User: The target is an immunity protein Imm33 domain-containing protein.

Target sequence: MNNFGFVFATKMLVEGRRKVRFMYREQPDDHNDSGWRFFCGDEDQEYADNPDNIAIFDINTILEIDDSILPLLNSPFGTAFEREDENAPFEVSKDFAFDEEDD

Starting nanobody, numbered sequentially: QVQLVESGGGLVQAGGSLRLSCAASGRTSGITIMGWYRQAPGKQRELVAAISKGDSTIYGDFVKGRFTISRGNAKNTVYLQMNSLSVEDTAVYYCAAQNLRISRGRIRFSSDMDYWGQGTQVTVSS

Structure prediction before any mutation:
């Protein structure tokens, strides 16, 4: 099995070839899933919550668009990063909640 | 309800090719991911390929460029073109589909897909 696994990203990011401004690493249910999800930052909530705007990719597709994420890709599950614009450094996101109660 | 019907399996000699088809019917508008899994006797089921609504694709590592997933004209049909087959590819191949779930910004992908076909046997002889 390959080390990294697949990722999800918005079509706005990939089709628009936009740099990443928000990314988080979900705890995966499937070992083929890297857990990474990528956003360009211009997605509003309605857009980002619509599954039709999300697609599955190989990580190299995202790296071809924005290689600045590379140092962050080994971050633990449950990590989120954001930046104000594509030229700013990433910061740990404190507003993204991973705690979804299923119990 | 969604029903998935596979076709195209069979016996093929090593080095040969097969094309699998999967047709989805029923309430298919919510399906965002379709794909192929396979299971050989005594082994765990493994992802072969998946395709999202926008036609982006991913493949299991063992595919190594030999297989191609594609979507048919009707959008509710997917194909798996399998080339350069070897005996290690012998398995039951299942079509599967998932309504990708997003809640409070969290995108969830489950190995336990929402819908499964009955499977089609692929047997590769040496």
């Amino acid at each position: 099995m390959n080390n990294f696994g697949f990722v999800f990203a918005t079509k706005m990011l990939v089709e628009g070839r936009r740099k990443v401004r928000f990314m988080y690493r979900e705890q995966p249910d499937d070992h083929n899933d890297s857990g990474w999800r990528f956003f360009c930052g211009d997605e509003d909530q309605e857009y980002a919550d619509n599954p039709d705007n999300i697609a599955i990719f190989d990580i190299n597709t995202i790296l071809e668009i924005d290689d600045s994420i590379l140092p962050l890709l080994n971050s633990p599950f449950g990590t989120a990063f954001e930046r104000e614009d594509e030229n700013a450094p990433f910061e740990v996101s404190k507003d993204f909640a991973f705690d979804e109660e299923d119990d | 309800q969604v029903q998935l019907v596979e076709s195209g399996g069979g016996l093929v000699q090593a080095g040969g090719s097969l094309r699998l088809s999967c047709a989805a019917s029923g309430r298919t508008s919510g399906i965002t991911i379709m794909g192929w899994y396979r299971q050989a006797p005594g082994k765990q089921r493994e992802l072969v390929a998946a395709i999202s609504k926008g036609d982006s694709t991913i493949y299991g590592d063992f595919v190594k460029g030999r297989f191609t997933i594609s979507r048919g004209n009707a959008k509710n049909t997917v194909y798996l073109q399998m080339n350069s087959l070897s005996v290690e590819d012998t398995a039951v191949y299942y079509c599967a589909a998932q309504n990708l779930r997003i809640s409070r910004g969290r995108i969830r992908f489950s190995s336990d897909m929402d819908y499964w076909g009955q499977g089609t046997q692929v047997t590769v002889s040496s």

All structures and binding effects here are computed and would need experiments to confirm them.

What does T57I do in the binder?

Expert: T57I is computed to be strongly unfavorable. In CDR2, T57 only grazes target I56, yet with isoleucine the binder has no reliable placement. That faint contact does not explain the loss.

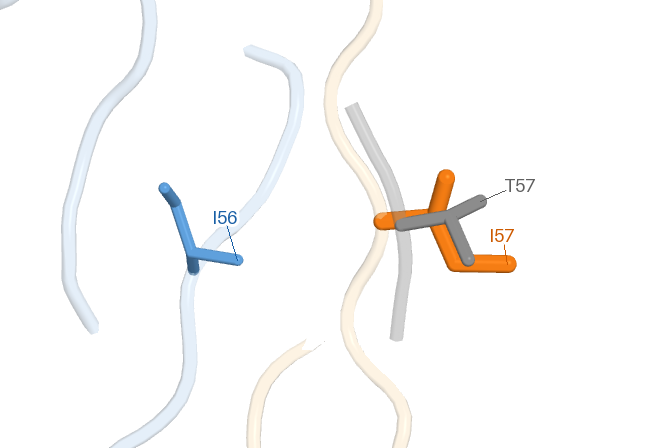
T57I overlaid on the earlier pose near target I56, with the old side chain gray, the new one orange and target residues blue. The close-ups each come from a single predicted structure, whose polar contacts are dashed; only those that persist from model to model count as bonds in the text.

User: What about S56G, L100V, I107L and S110G together?

Expert: This design is computed to be far less favorable than the start. Binder L100 and I107 originally rest against target F8 and I54, while both serines make hydrogen bonds to the target. No dependable pose remains, and no single mutation can be blamed.

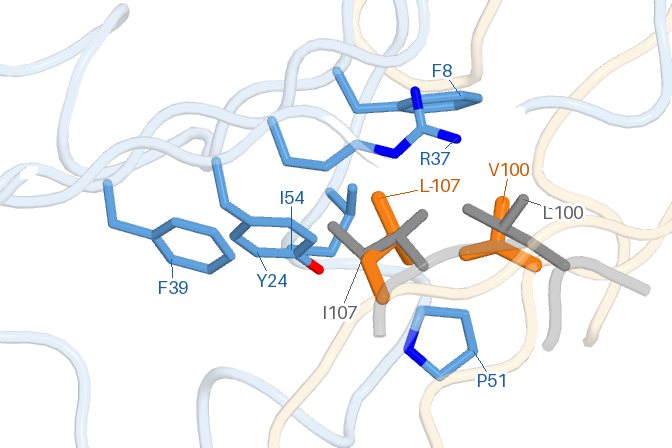
I107L and L100V near target F8, Y24, R37 and I54.

User: And S103R?

Expert: S103R is computed to be highly unfavorable. This CDR3 serine has no lasting target contact, so the contacts cannot say why arginine leaves the pose uncertain.

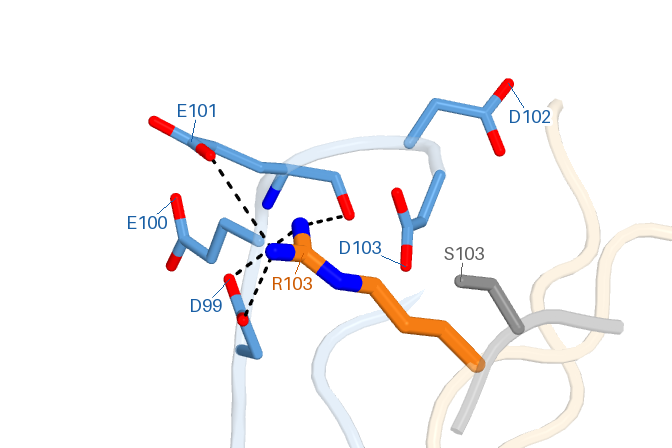
S103R beside target residues D99 through D103.

User: How do S56R, R108G, F109A and S110T fare?

Expert: They are computed to be very unfavorable, with no trustworthy pose. Alanine removes the ring that binder F109 lays against target F6, F8 and D30. That may cost hydrophobic packing, but two hydrogen-bonding serines change too.

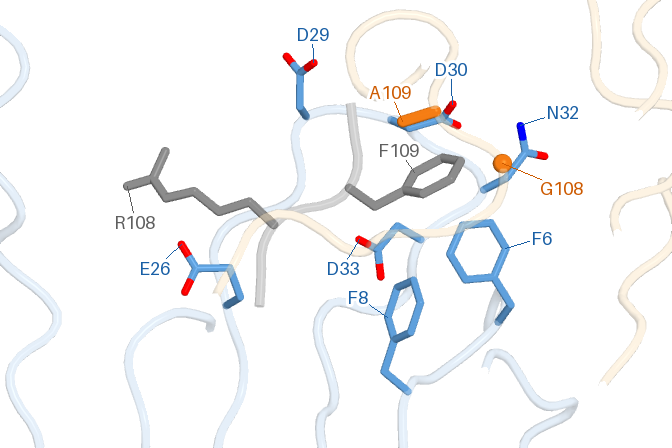
F109A and R108G overlaid on the earlier pose near target F6, F8, E26 and D30.

User: What happens with I58W?

Expert: The computed effect is strongly unfavorable. In CDR2, I58 nestles against target F6, I56 and F57. Tryptophan yields no convincing pose, perhaps because its double ring is too bulky there.

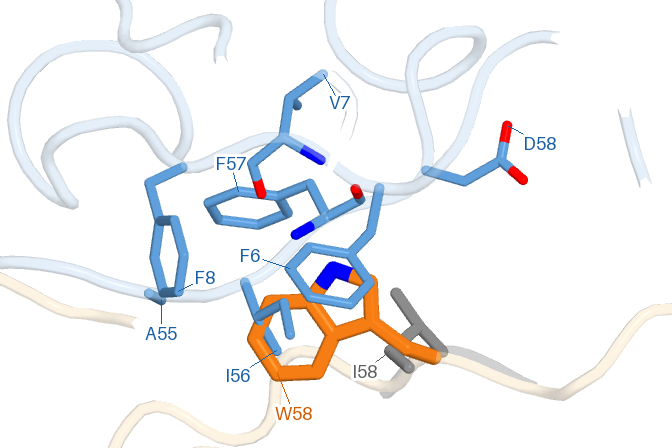
I58W overlaid on the earlier pose near target F6, I56 and F57.

User: And I107D?

Expert: I107D is computed to be severely unfavorable. Binder I107 touches target F8, R37 and I54, while its backbone hydrogen-bonds to Y24 and R37. With aspartate the pose is unresolved, plausibly because burying a charge beside F8 and I54 is costly.

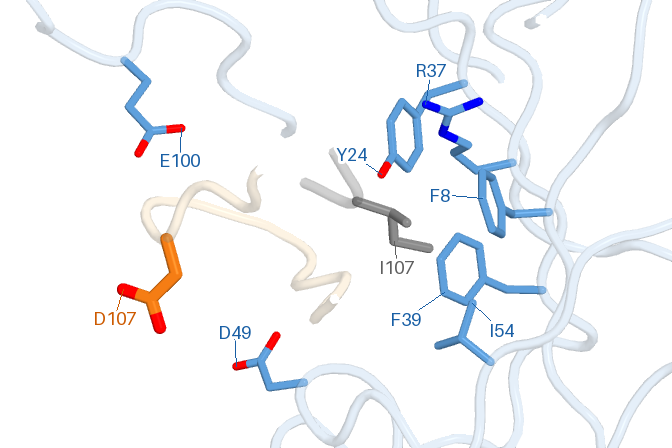
I107D overlaid on the earlier pose near target F8, Y24, R37 and I54.

User: What does I58V do?

Expert: I58V is computed to be favorable and becomes the baseline. Valine keeps the contacts with target F6, I56 and F57 using one carbon fewer. Together with the tryptophan result, this suggests a tight site suited to a compact hydrophobic group.

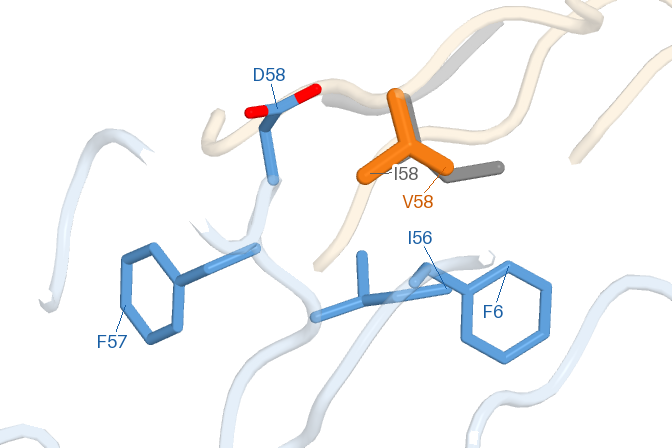
I58V beside target F6, I56 and F57.

User: What if T32D, I33L, N99A and F109L are added?

Expert: The set is computed to be strongly unfavorable. Binder residue 32 moves from target P51 to A55 and I56, and binder residue 33 from target I56 to F6. L109 keeps target F8 but trades F6 and D30 for I56, while framework L47 loses target F6 and N32. The binder seems to shift, though the cause is not isolated.

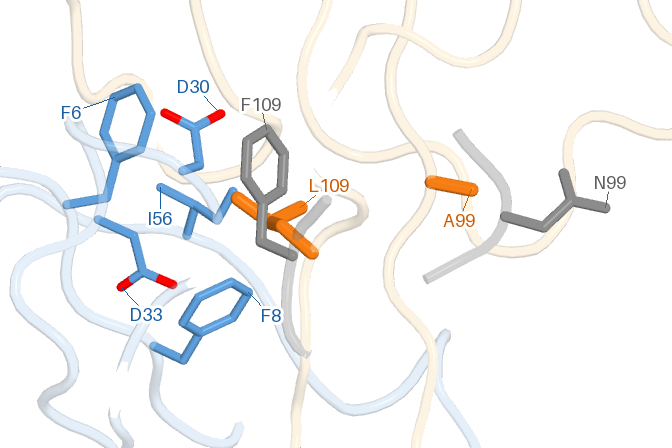
F109L and N99A with target F6, F8, D30 and I56.

User: How about S52M?

Expert: On this baseline, S52M is computed to be very unfavorable. The small CDR2 serine sits against target A55, and methionine leaves no reliable pose. That contact alone does not explain why.

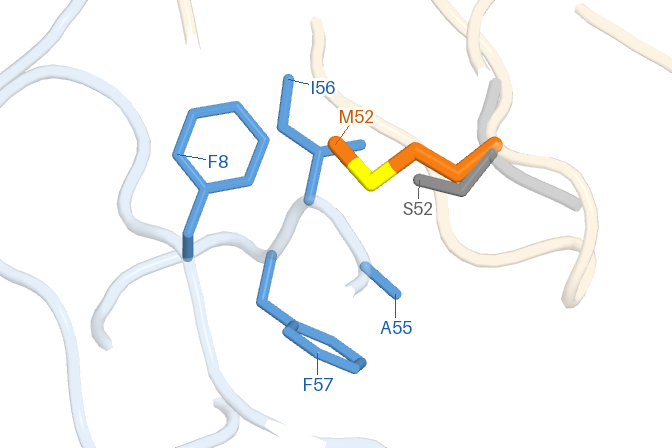
S52M overlaid on the earlier pose near target F8, A55 and I56.

User: And S110D?

Expert: S110D is computed to be favorable and joins I58V in the baseline. The serine's hydrogen bond to target D29 disappears, and aspartate finds no steady partner. Elsewhere, binder I33 gains target F8 and framework Q44 and R45 reach target H31, although binder G105 loses its bond to target D49. The benefit may come indirectly, from how the binder settles.

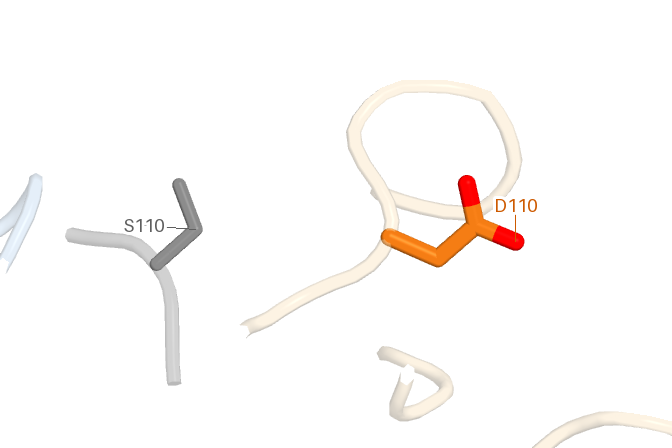
S110D with the old binder overlaid on the new pose and no target residue close enough to draw.

User: What about T32D, Q98F, R101K and S103R?

Expert: Together they are computed to be favorable, and all carry forward. Binder K101 forms a salt bridge with target D102, which arginine only brushed, and binder R104 gains a backbone hydrogen bond to target D49. R103 merely skims that aspartate, binder F98 has no steady contact, and binder D32 lies near the like charge of target D52. Pairing with the acidic tail may help, but no mutation earns separate credit.

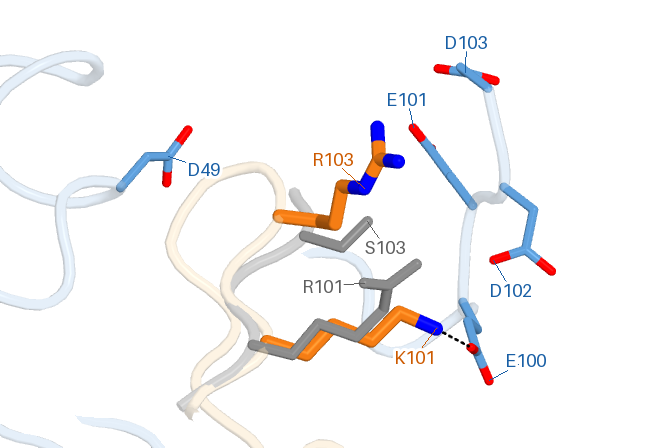
S103R and R101K with target D49 and E100 through D103.

User: What does S52M do on this baseline?

Expert: Here it is computed to be about neutral, so the baseline stays. Methionine spreads across target F8, I54, A55 and I56 but gives up serine's hydrogen bond to the I56 backbone. These effects may cancel, and the contrast with the earlier S52M design suggests that the surrounding sequence matters.

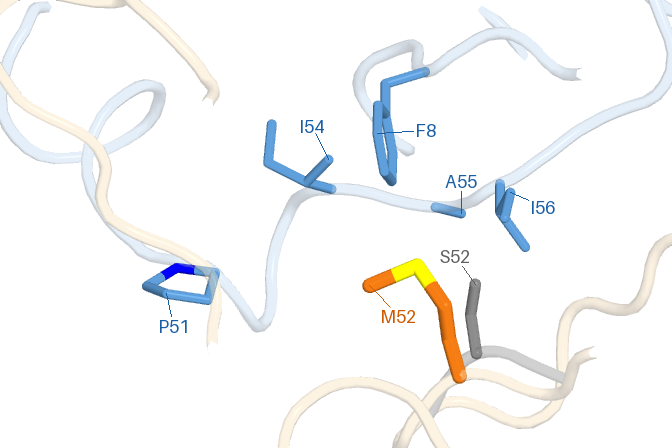
S52M among target F8, I54, A55 and I56.

User: And I102V?

Expert: I102V is computed to be unfavorable. In CDR3, isoleucine contacts target D49, P51 and I54. Valine keeps the first two but loses I54, suggesting that the extra carbon supplies useful hydrophobic reach.

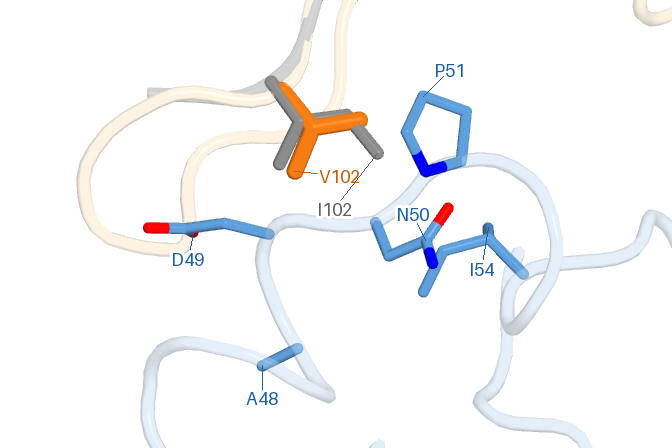
I102V beside target D49, P51 and I54.

User: How do S52M, S56Y, N99A and M113Q fare?

Expert: This combination is computed to be favorable and becomes the baseline. Binder S56 touched target F57 and bonded to the I56 backbone. Tyrosine instead lies against target K11, A55 and F57 and hydrogen-bonds to E15. Binder M52 meets target A55 and I56, while binder A99 and Q113 make no stable contact. Tyrosine's broad ring and polar tip are a plausible explanation, though it is never tested alone.

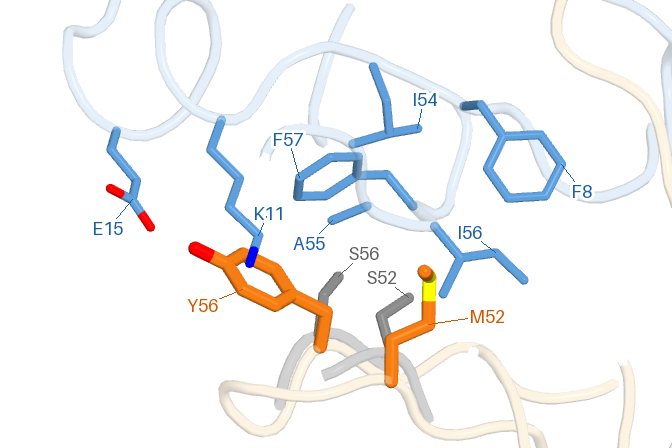
S56Y and S52M with target K11, E15, A55, I56 and F57.

User: What happens with I102R?

Expert: The computed result is unfavorable. Isoleucine's packing against target D49, P51 and I54 dwindles to glancing contact with the latter two. A long, charged side chain seems a poor match for that largely nonpolar patch, even with an aspartate nearby.

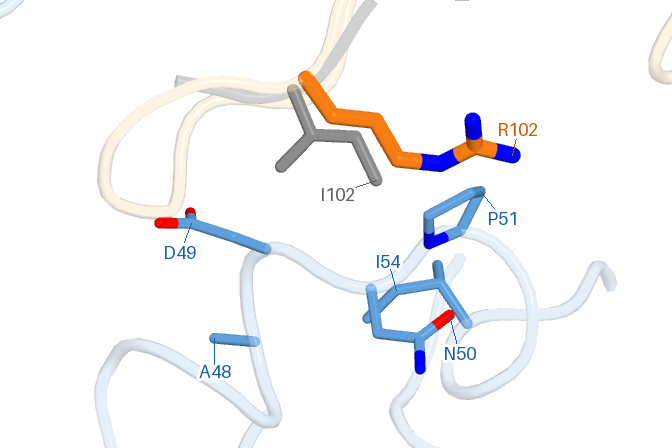
I102R near target D49, P51 and I54.

User: What about Y56S, I102V, R103S and R104G?

Expert: This design is computed to be unfavorable. Binder S56 regains the bond to the target I56 backbone but loses tyrosine's contacts, and V102 again misses target I54. Binder G104 keeps the backbone bond to target D49 but lacks arginine's salt bridge with E101. Several of these losses could contribute.

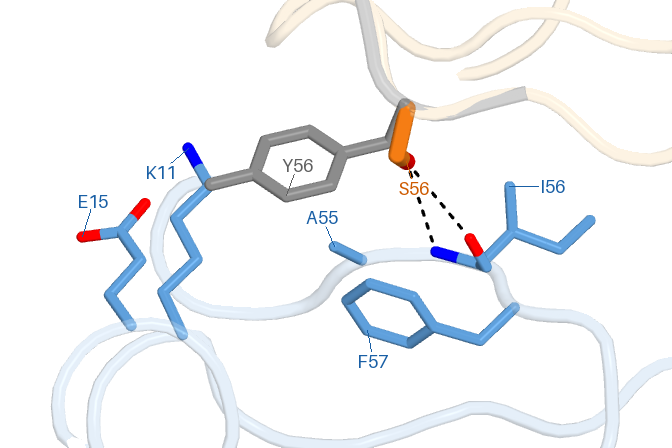
Y56S with target K11, E15, I56 and F57.

User: And Y56S, I102V, R103S and D110S?

Expert: These are computed to be strongly unfavorable. Tyrosine's contacts and binder residue 102's reach to target I54 vanish again. This design keeps R104 and reverts D110, and its larger loss fits the earlier benefit of S110D. Neither residue at 110 steadily touches the target here, so direct contacts do not explain the difference.

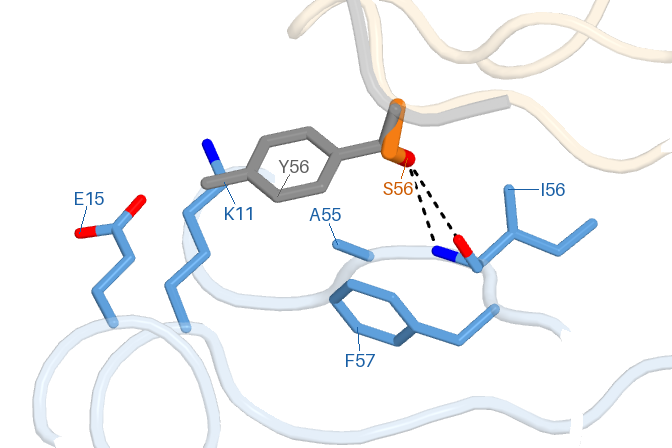
Y56S beside target K11, E15, A55 and I56.

User: Which design is best overall?

Expert: The baseline carrying T32D, S52M, S56Y, I58V, Q98F, N99A, R101K, S103R, S110D and M113Q is computed to be far more favorable than the start, with a confidently predicted interface.

Its sequence: QVQLVESGGGLVQAGGSLRLSCAASGRTSGIDIMGWYRQAPGKQRELVAAIMKGDYTVYGDFVKGRFTISRGNAKNTVYLQMNSLSVEDTAVYYCAAFALKIRRGRIRFDSDQDYWGQGTQVTVSS

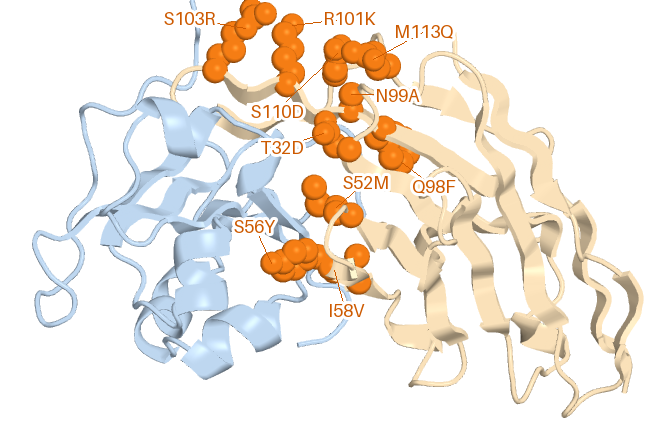
The final complex, with the target pale blue, the binder pale orange and side chains that differ from the start as orange spheres.

User: What does this target want from a binder?

Expert: The predictions favor closely fitted hydrophobic side chains over target F6, F8, P51, I54, I56 and F57. On the binder, that means compact valine at 58 and the longer isoleucine at 102, along with I107. L100 and aromatic F109 also cover this surface, though they change only in groups.

Polar contacts surround that core in the favored model. Binder Y56 bonds to target E15, and binder K53, R104 and R106 pair with target D52, E101 and E26, respectively. The CDR3 backbone bonds to target Y24, R37 and D49. Aspartate is favored at binder position 110 despite having no steady partner.

The predictions argue against tryptophan at binder position 58, aspartate at 107, valine or arginine at 102, and isoleucine at 57. Adding positive charge near the acidic tail is not enough by itself, and mutations such as S103R and S52M need judging in the sequence that carries them.